User: The target is an ArnR1-like winged helix-turn-helix domain-containing protein from the TACK group: MNEESKIRRLLIALAGASGPVTVDYILLHSKLDNPQEFLEILEKRGLVKKIICSEWSPCMNPRYQLTSVEKVYEILAGNLSIKDLEKQSQV

The starting antibody Fv, with its heavy (HC) and light (LC) chains each numbered sequentially, is: VH: EVKLVESEGGLVQPGSSMKFSCTASGFTFSFALMAWVRQVPGKGLEWVANIWPDDGDTDYLDSLKSRFIISRDNAKNILYLQMSSLKSEDTATYYCARLSYGEDGDYWGQGTTLTVSS VL: DIVMTQSQKFMSTSVGDRVSVTCKASQNVQSAVAWYQQKPGQSPKALIYSASFRVSGVPDRFTGSGSGTDFTLTINNVQSEDLAYFCQQYYTPPLTFGGGTKLEIK

Folding the sequences together gives this model.
């Protein structure tokens, strides 16, 4: 599976969730072996945010959530490129 | 409101074929990992198959792989399970499920009972 | 295949009690464990995912703990309708369930 297909699977897995998800969820729903590198890319592009557990209720794993489901729909439809977001974030 | 409604079950002879459908509503079906899980008398819950939304990739319990086919129609929001060469050990309640393992929880249909007996 | 073992098939308890249902995986499944409740004539309902996170709407009397191979569902203030509980690993296919633990309410 090439990198474009892996990112597409990751975006679909996140868009199918109604809230924050754990790495366990991402591994199952995307079938990716190592989603962390793609999560970092998407976080830098502003598509994903990492949610840290509170000091008073620690959790084993951080959770991840889309910042905008609409942007993901545009990317999946071919109307928005992840690279265009990268160019914007470099400003 | 999420709903998963399985087609009617039945009583069939060994060696027969049967196809279950599951109509989904209340969520974006085309983004969902869908599954069939069965509850076999005496053995409890047994995962049957998954189907992924993007490329329709599938995974099966190895013992069922040659006889069962999971499929989906994202335009109609329908999940299918085609079963062939049915055996008495396939007697179970079959559940259509949206696998989440997240805050929304899994959603399971009401179940549909297949009985395979002579 | 990863075997999920619930060594206690039946547990006697009373309304208001605290009970712990245990589950052991035959291999390390990290935190990829879910807990389900099933009432007679109903489909399973998810209570816990990722070992310790409650599904939205699940009462806080249900808590999950553990990682690796040993997992526990703790039920505080047991109700008269609490009947059967199953663990499941989703770390790797085939996705496998424990045999279940039935609470007998006295």
């Amino acid at each position: 599976m090439n990198e474009e297909s892996k990112i597409r699977r990751l975006l679909i897995a996140l868009a199918g969730a109604s809230g924050p998800v754990t790495v366990d969820y991402i591994l199952l729903h995307s079938k990716l072996d190592n989603p962390q590198e793609f999560l970092e890319i998407l976080e830098k592009r502003g598509l994903v945010k990492k949610i840290i557990c509170s000091e008073w209720s620690p959790c084993m794993n951080p959770r991840y959530q889309l910042t905008s489901v609409e942007k993901v729909y545009e990317i999946l439809a071919g109307n928005l490129s992840i690279k265009d977001l990268e160019k914007q974030s470099q400003v | 409101e999420v709903k998963l409604v399985e087609s009617e079950g039945g009583l069939v002879q060994p060696g027969s074929s049967m196809k279950f459908s599951c109509t989904a509503s209340g969520f974006t079906f085309s983004f969902a990992l869908m599954a069939w899980v069965r509850q076999v008398p005496g053995k409890g819950l047994e995962w049957v198959a998954n189907i992924w939304p993007d490329d329709g990739d599938t995974d099966y319990l190895d013992s069922l792989k040659s006889r069962f086919i999971i499929s989906r129609d994202n335009a109609k929001n329908i999940l299918y399970l085609q079963m062939s060469s049915l055996k008495s050990e396939d007697t179970a309640t079959y559940y259509c499920a949206r696998l989440s393992y997240g805050e929304d929880g899994d959603y399971w249909g009401q179940g549909t009972t297949l009985t395979v007996s002579s | 295949d990863i075997v999920m073992t619930q060594s206690q098939k039946f547990m006697s308890t009373s309304v208001g009690d605290r009970v712990s249902v245990t589950c052991k995986a035959s291999q390390n499944v990290q935190s990829a464990v879910a807990w389900y409740q099933q009432k007679p004539g109903q489909s399973p309902k998810a209570l816990i995912y990722s070992a310790s996170f409650r599904v939205s709407g699940v009462p806080d009397r249900f808590t999950g703990s553990g990682s690796g191979t040993d997992f526990t569902l703790t039920i505080n203030n047991v109700q008269s309708e609490d009947l059967a509980y199953f663990c499941q690993q989703y770390y790797t296919p085939p996705l496998t369930f424990g045999g279940g633990t039935k609470l007998e309410i006295k």

Expert: All structures and outcomes here are computed predictions, with no experimental check.

User: HC Phe31, in CDR-H1, rests against the target's Ile12, Ala15, Tyr73 and Leu76. After HC Phe31→Met, how does binding compare with the parent sequence?

Expert: It is predicted to be worse, so the parent stays. Methionine reaches the same residues, so the contacts alone don't explain it. A flexible chain may fill this hydrophobic patch less well than a rigid ring.

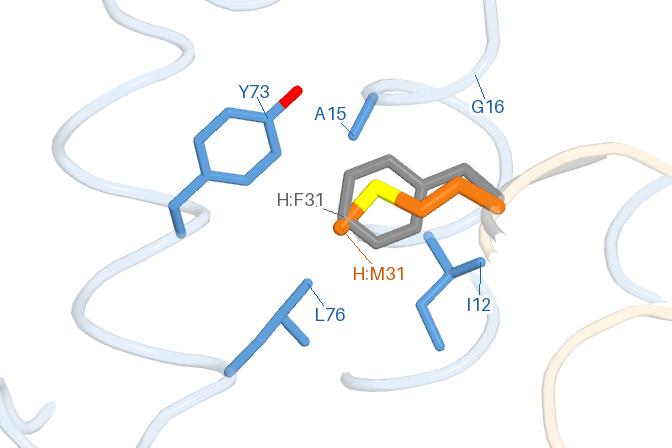
HC Phe31→Met by target Ile12, Ala15, Tyr73 and Leu76, with the old side chain gray, the new one orange and the target blue. Dashes in these pictures mark polar contacts in a single prediction; the discussion ignores those that don't recur across predictions.

User: In CDR-H2, HC Asp54 touches target Ile12 and forms a salt bridge with Arg8, while HC Asp57 pairs with Arg9 and Lys31. Does binding rise with HC Phe31→Val + HC Asp54→Gln + HC Asp57→Asn?

Expert: No, predicted binding falls steeply, and no reliable pose emerges. Shrinking the hydrophobic side chain and removing negative charges could both hurt, but their shares can't be separated.

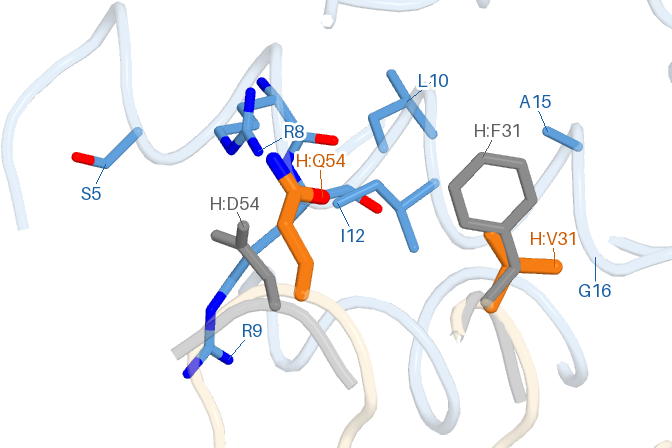
HC Phe31→Val and HC Asp54→Gln overlaid on the parent pose, near target Arg8, Arg9, Ile12 and Ala15.

User: LC Ser50, in CDR-L2, hydrogen-bonds to target Asp24. Does the LC Ser50→Leu variant bind more tightly than the parent?

Expert: No, far less tightly in the prediction, with no dependable placement on the target. Leucine's side chain cannot make that bond and probably crowds the carboxylate.

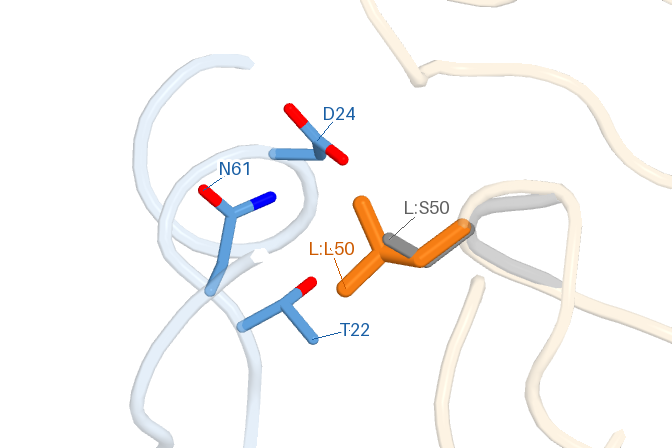
LC Ser50→Leu overlaid on the parent pose, near target Thr22, Asp24 and Asn61.

User: HC Leu33, in CDR-H1, lies against target Leu28 and His29. Is binding increased, decreased or unchanged by HC Leu33→Asn?

Expert: Sharply decreased, by prediction, and the complex becomes uncertain. Asparagine is similar in size but polar, so it likely makes a poor partner for the target's leucine.

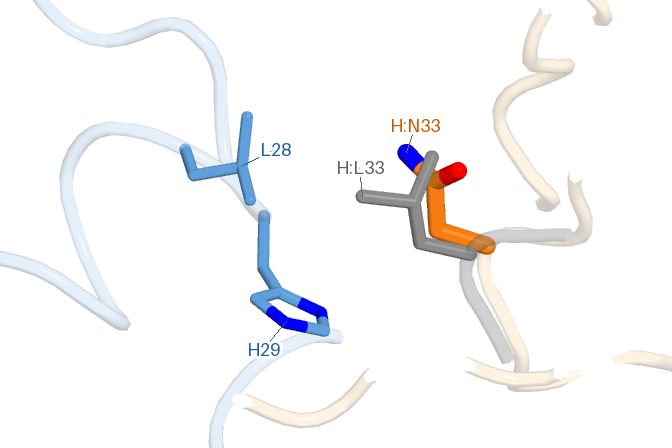
HC Leu33→Asn overlaid on the parent pose, near target Leu28 and His29.

User: Does HC Phe31→Ile, on the patch around target Ile12 and Tyr73, favour or disfavour binding?

Expert: It strongly disfavours predicted binding, leaving no trustworthy pose. Hydrophobicity alone seems insufficient: a short, branched side chain probably lacks the ring's reach and flat face.

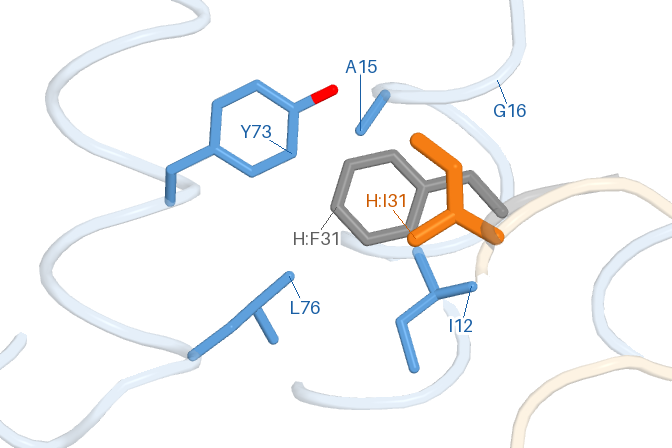
HC Phe31→Ile near target Ile12, Ala15, Tyr73 and Leu76.

User: HC Asp57 bridges to target Arg9 and Lys31. Is HC Asp57→Arg a help, a hindrance or neither?

Expert: A large predicted hindrance, with the binding mode unresolved. Reversing the charge likely turns attraction to these basic residues into repulsion.

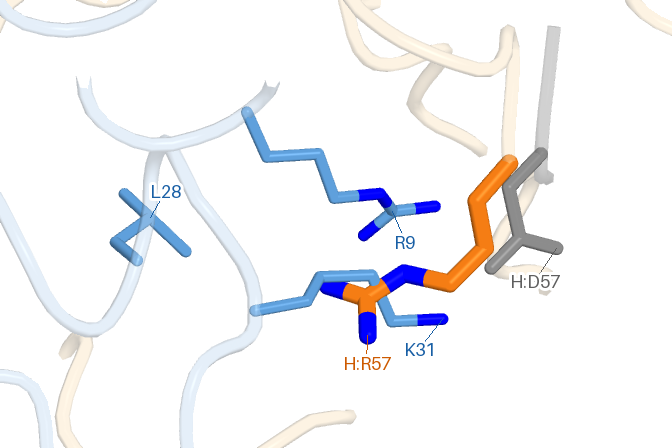
HC Asp57→Arg overlaid on the parent pose, near target Arg9 and Lys31.

User: How does HC Phe31→Asp, replacing the ring that meets target Ile12 and Leu76, compare with the parent?

Expert: Its computed binding is far worse, and no convincing complex forms. Aspartate would give up the ring's packing and bring a charge to a nonpolar surface, where shedding its water is costly.

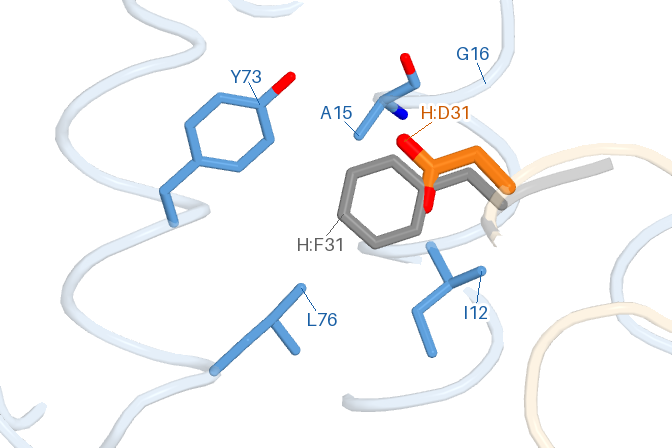
HC Phe31→Asp overlaid on the parent pose, near target Ile12, Ala15, Tyr73 and Leu76.

User: Does binding rise when LC Ser50→Thr alters the hydrogen-bond partner of target Asp24?

Expert: No, it is predicted to fall a long way, with no reliable pose. Threonine keeps a hydroxyl, so its extra methyl may not fit, or may turn that hydroxyl away.

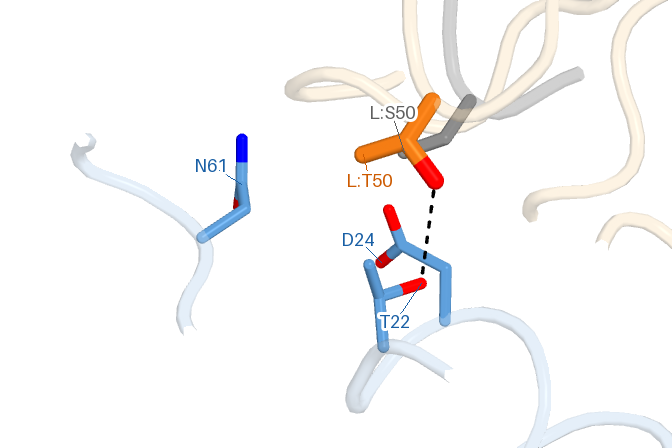
LC Ser50→Thr near target Thr22, Asp24 and Asn61.

User: At that same contact with target Asp24, does LC Ser50→Tyr bind more tightly than the parent?

Expert: No, much less tightly as modelled, and its placement is uncertain. Tyrosine carries its hydroxyl much farther out. Together with leucine and threonine, this suggests little room beyond a serine.

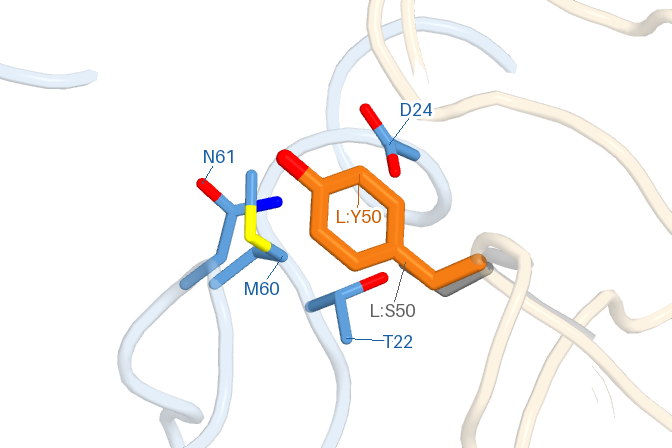
LC Ser50→Tyr overlaid on the parent pose, near target Thr22, Asp24, Met60 and Asn61.

User: HC Tyr101, in CDR-H3, contacts target Leu28, LC Ser50 bonds to Asp24, and LC Phe53 covers Thr22 and Arg63. How would you classify the effect of HC Tyr101→Phe + LC Ser50→Ala + LC Phe53→Ala?

Expert: Predicted binding is greatly decreased, without a dependable pose. Losing the hydrogen bond to Asp24 is a plausible cause, but a tyrosine hydroxyl and a phenyl ring disappear too, so no single mutation takes the blame.

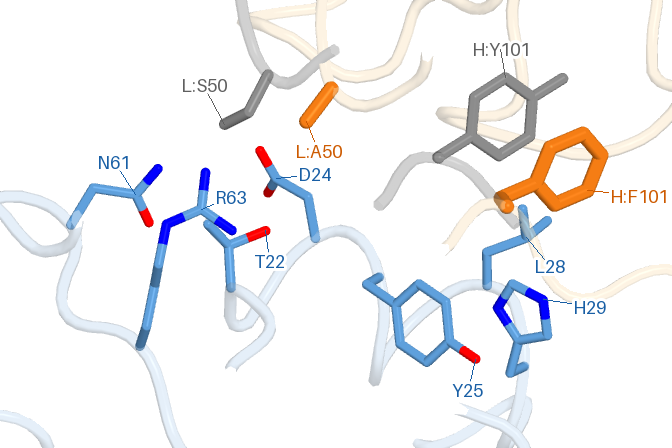
HC Tyr101→Phe and LC Ser50→Ala near target Asp24, Tyr25, Leu28 and His29.

User: The framework residue LC Tyr49 hydrogen-bonds to target Arg63. Does LC Tyr49→Lys favour or disfavour binding?

Expert: It heavily disfavours binding in the prediction, and the pose is unresolved. Lysine cannot accept a hydrogen bond from arginine and probably repels it. The parent is still the starting design.

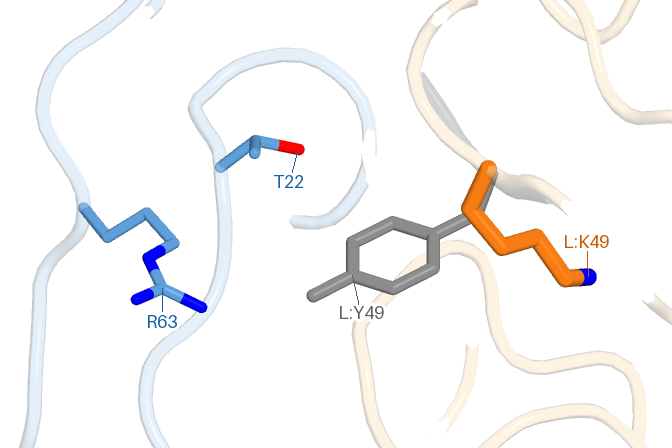
LC Tyr49→Lys overlaid on the parent pose, near target Thr22 and Arg63.

User: HC Trp52, in CDR-H2, hydrogen-bonds to the backbone of target Leu28 and His29 and leans on His29 and Lys31. What is your verdict on HC Trp52→Tyr?

Expert: A predicted help, and this variant becomes the parent sequence. Tyrosine keeps the packing and the bond to Leu28, but not the bond to His29. LC Leu95 now reaches target Leu28, while HC Leu99 loses its backbone bond to His29. The smaller ring may let the surrounding loops settle more snugly.

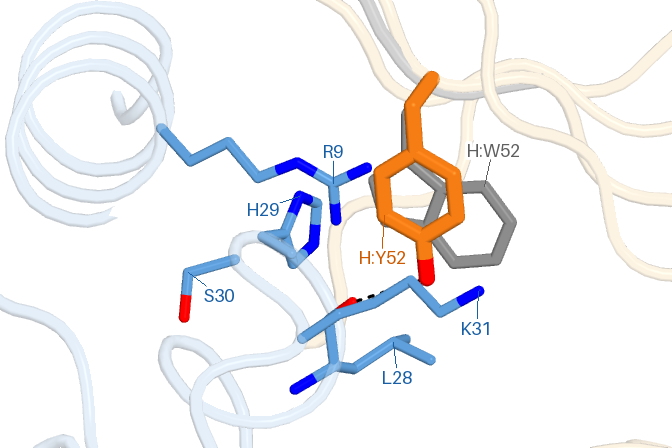
HC Trp52→Tyr near target Leu28, His29 and Lys31.

User: HC Leu33 and HC Tyr52 both engage target Leu28 and His29, and HC Asp55 pairs with Arg9. How does HC Leu33→Ala + HC Tyr52→Arg + HC Asp55→Tyr compare with the new parent?

Expert: It is predicted to bind far worse, in a different pose. HC Ala33 touches target Gly16. HC Arg52 bonds to Tyr25 and the backbone of Ala13 and Gly16, and lies against Gly16 and His29. HC Tyr55 finds no lasting partner. These contacts apparently cannot replace the original packing and salt bridge, though the mutations can't be judged singly.

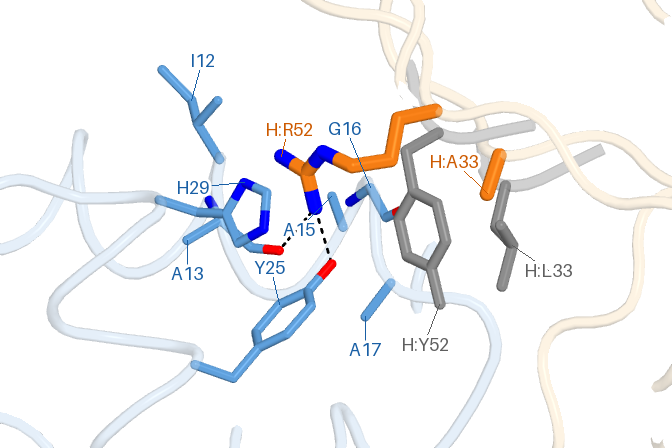
HC Tyr52→Arg and HC Leu33→Ala near target Ala13, Gly16, Tyr25 and His29, with the earlier binder overlaid on the new pose.

User: HC Gly102, in CDR-H3, only grazes target Tyr25. Does binding rise with HC Gly102→Ser?

Expert: Yes, predicted binding rises, and the mutation is carried forward. Serine sits against Tyr25, and HC Asp104 gains a bond to the backbone of target Ser18, although HC Glu103 loses its salt bridge with Arg63. A small side chain probably fills a gap and steadies the loop.

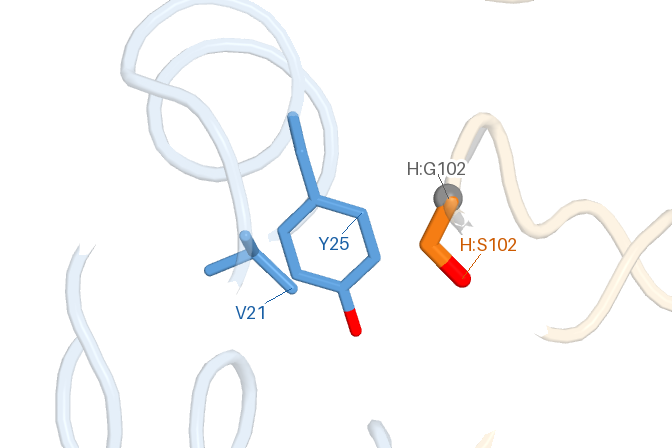
HC Gly102→Ser near target Val21 and Tyr25.

User: HC Asp54 touches target Arg8 and Ile12, forming a salt bridge with the arginine. Does HC Asp54→Glu bind more tightly than the parent?

Expert: No, about as tightly by prediction, so the parent keeps aspartate. Glutamate retains the salt bridge and the Ile12 contact, suggesting that either length of acid fits.

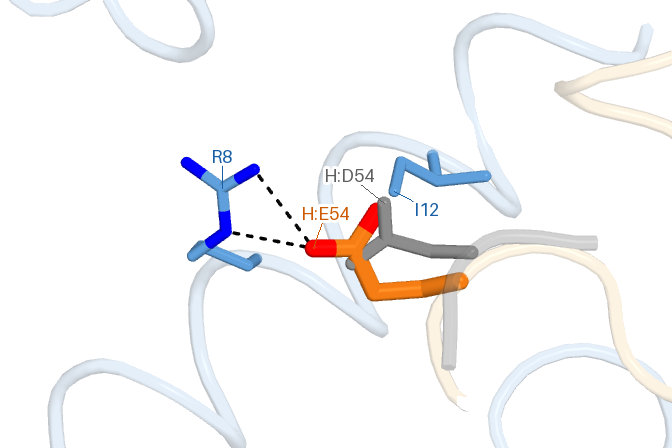
HC Asp54→Glu near target Arg8 and Ile12.

User: HC Asp54 still pairs with target Arg8, HC Asp106 in CDR-H3 has no stable target contact, and LC Phe53 rests on Thr22. Is binding increased, decreased or unchanged by HC Asp54→Glu + HC Asp106→Ser + LC Phe53→Leu?

Expert: Increased, as computed, and all three mutations enter the parent. HC Glu54 holds target Arg8 and Ile12, HC Ser106 makes no lasting contact, and LC Leu53 merely brushes Thr22 and Arg63. HC Tyr101 takes over the backbone bond to target His29 from HC Ser100, HC Asp104 settles against Ser18, and HC Arg98 loses its bond to the Gly16 backbone.

The glutamate was neutral alone, so the gain presumably involves the other mutations or the combination. A shift in CDR-H3 is possible, but the contacts give no clear cause.

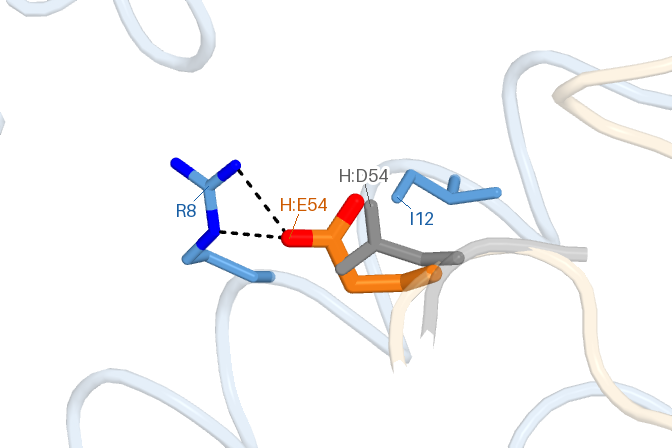
HC Asp54→Glu, one of this variant's mutations, near target Arg8 and Ile12.

User: HC Ser100 skims target Tyr25 and His29, HC Ser102 sits against Tyr25, and HC Glu103 is only lightly in touch with Ser18 and Gly19. Does HC Ser100→Gln + HC Ser102→Val + HC Glu103→His favour or disfavour binding?

Expert: It disfavours predicted binding, so the parent stands. HC Gln100 bonds to target Gly16 and Ser18 and touches Ala17, HC Val102 meets Val21 and Tyr25, and LC Pro93 reaches Leu28. HC His103 has no steady partner. Meanwhile HC Tyr101 and HC Asp104 lose their backbone bonds with target His29 and Ser18, and HC Asp57 stops packing against Lys31. The bulkier loop may gain contacts at the expense of better ones.

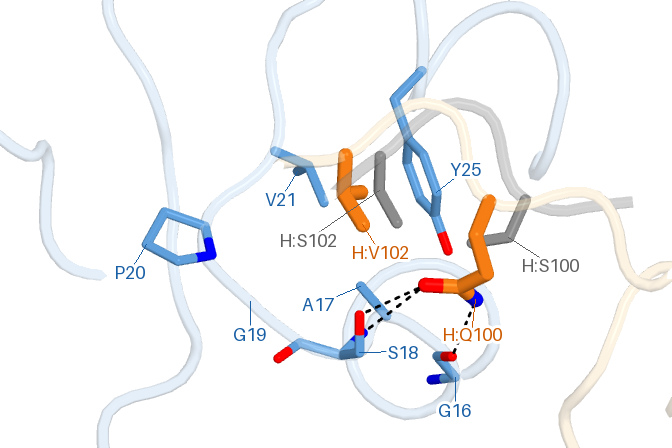
HC Ser102→Val and HC Ser100→Gln near target Gly16, Ala17, Ser18, Val21 and Tyr25.

User: HC Asp57 forms salt bridges with target Arg9 and Lys31 and also lies against the lysine. Is HC Asp57→Val a help, a hindrance or neither?

Expert: A major hindrance in the prediction, leaving no reliable pose. Neutral valine fails here as positive arginine does, which points to a need for the negative charge.

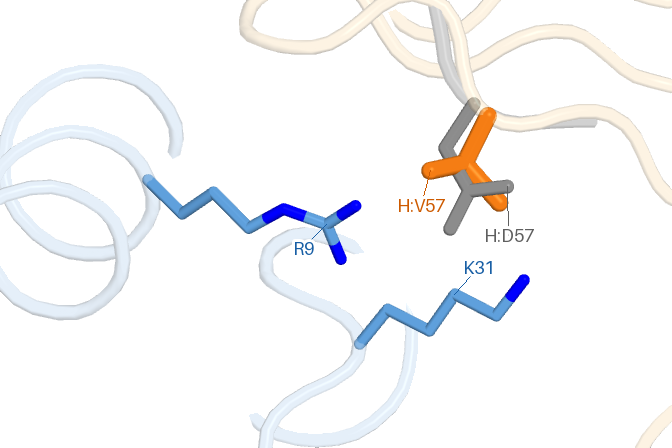
HC Asp57→Val overlaid on the parent pose, near target Arg9 and Lys31.

User: Which design is best overall, and what does this target want from a binder?

Expert: The best carries HC Trp52→Tyr + HC Asp54→Glu + HC Gly102→Ser + HC Asp106→Ser + LC Phe53→Leu. It is predicted to bind far better than the start, with a confidently modelled interface.

Its sequence is: VH: EVKLVESEGGLVQPGSSMKFSCTASGFTFSFALMAWVRQVPGKGLEWVANIYPEDGDTDYLDSLKSRFIISRDNAKNILYLQMSSLKSEDTATYYCARLSYSEDGSYWGQGTTLTVSS VL: DIVMTQSQKFMSTSVGDRVSVTCKASQNVQSAVAWYQQKPGQSPKALIYSASLRVSGVPDRFTGSGSGTDFTLTINNVQSEDLAYFCQQYYTPPLTFGGGTKLEIK

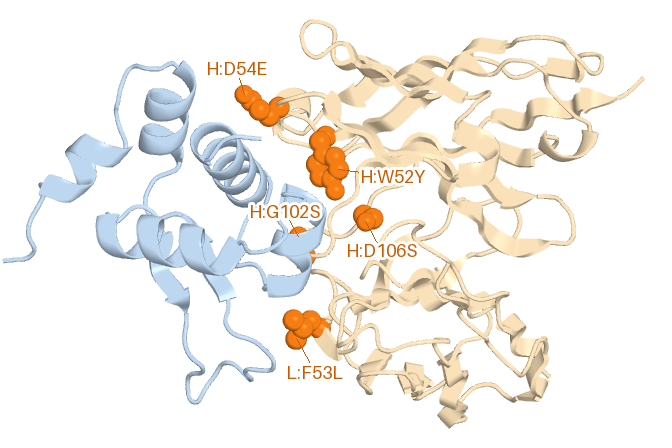
The final complex, with the target pale blue, the binder pale orange and the side chains that differ from the start as orange spheres.

The predictions favour phenylalanine at HC 31 for the target's Ile12, Ala15, Tyr73 and Leu76. Around target Leu28 and His29, they favour leucine at HC 33 and tyrosine over tryptophan at HC 52, with HC Tyr101 and LC Tyr90 adding packing.

The target's basic Arg8, Arg9 and Lys31 are met by acids at HC 54, 55, 57 and 59. Aspartate at HC 57 looks especially important, while HC 54 accepts either acid. Small polar residues suit the remaining sites: LC Ser50 at target Asp24, HC Ser102 at Tyr25 and HC Asp104 at Ser18.

The predictions argue against aliphatic or charged replacements at HC 31, a polar residue at HC 33, anything larger than serine at LC 50, losing the acid at HC 57, and a positive charge at LC 49 beside target Arg63.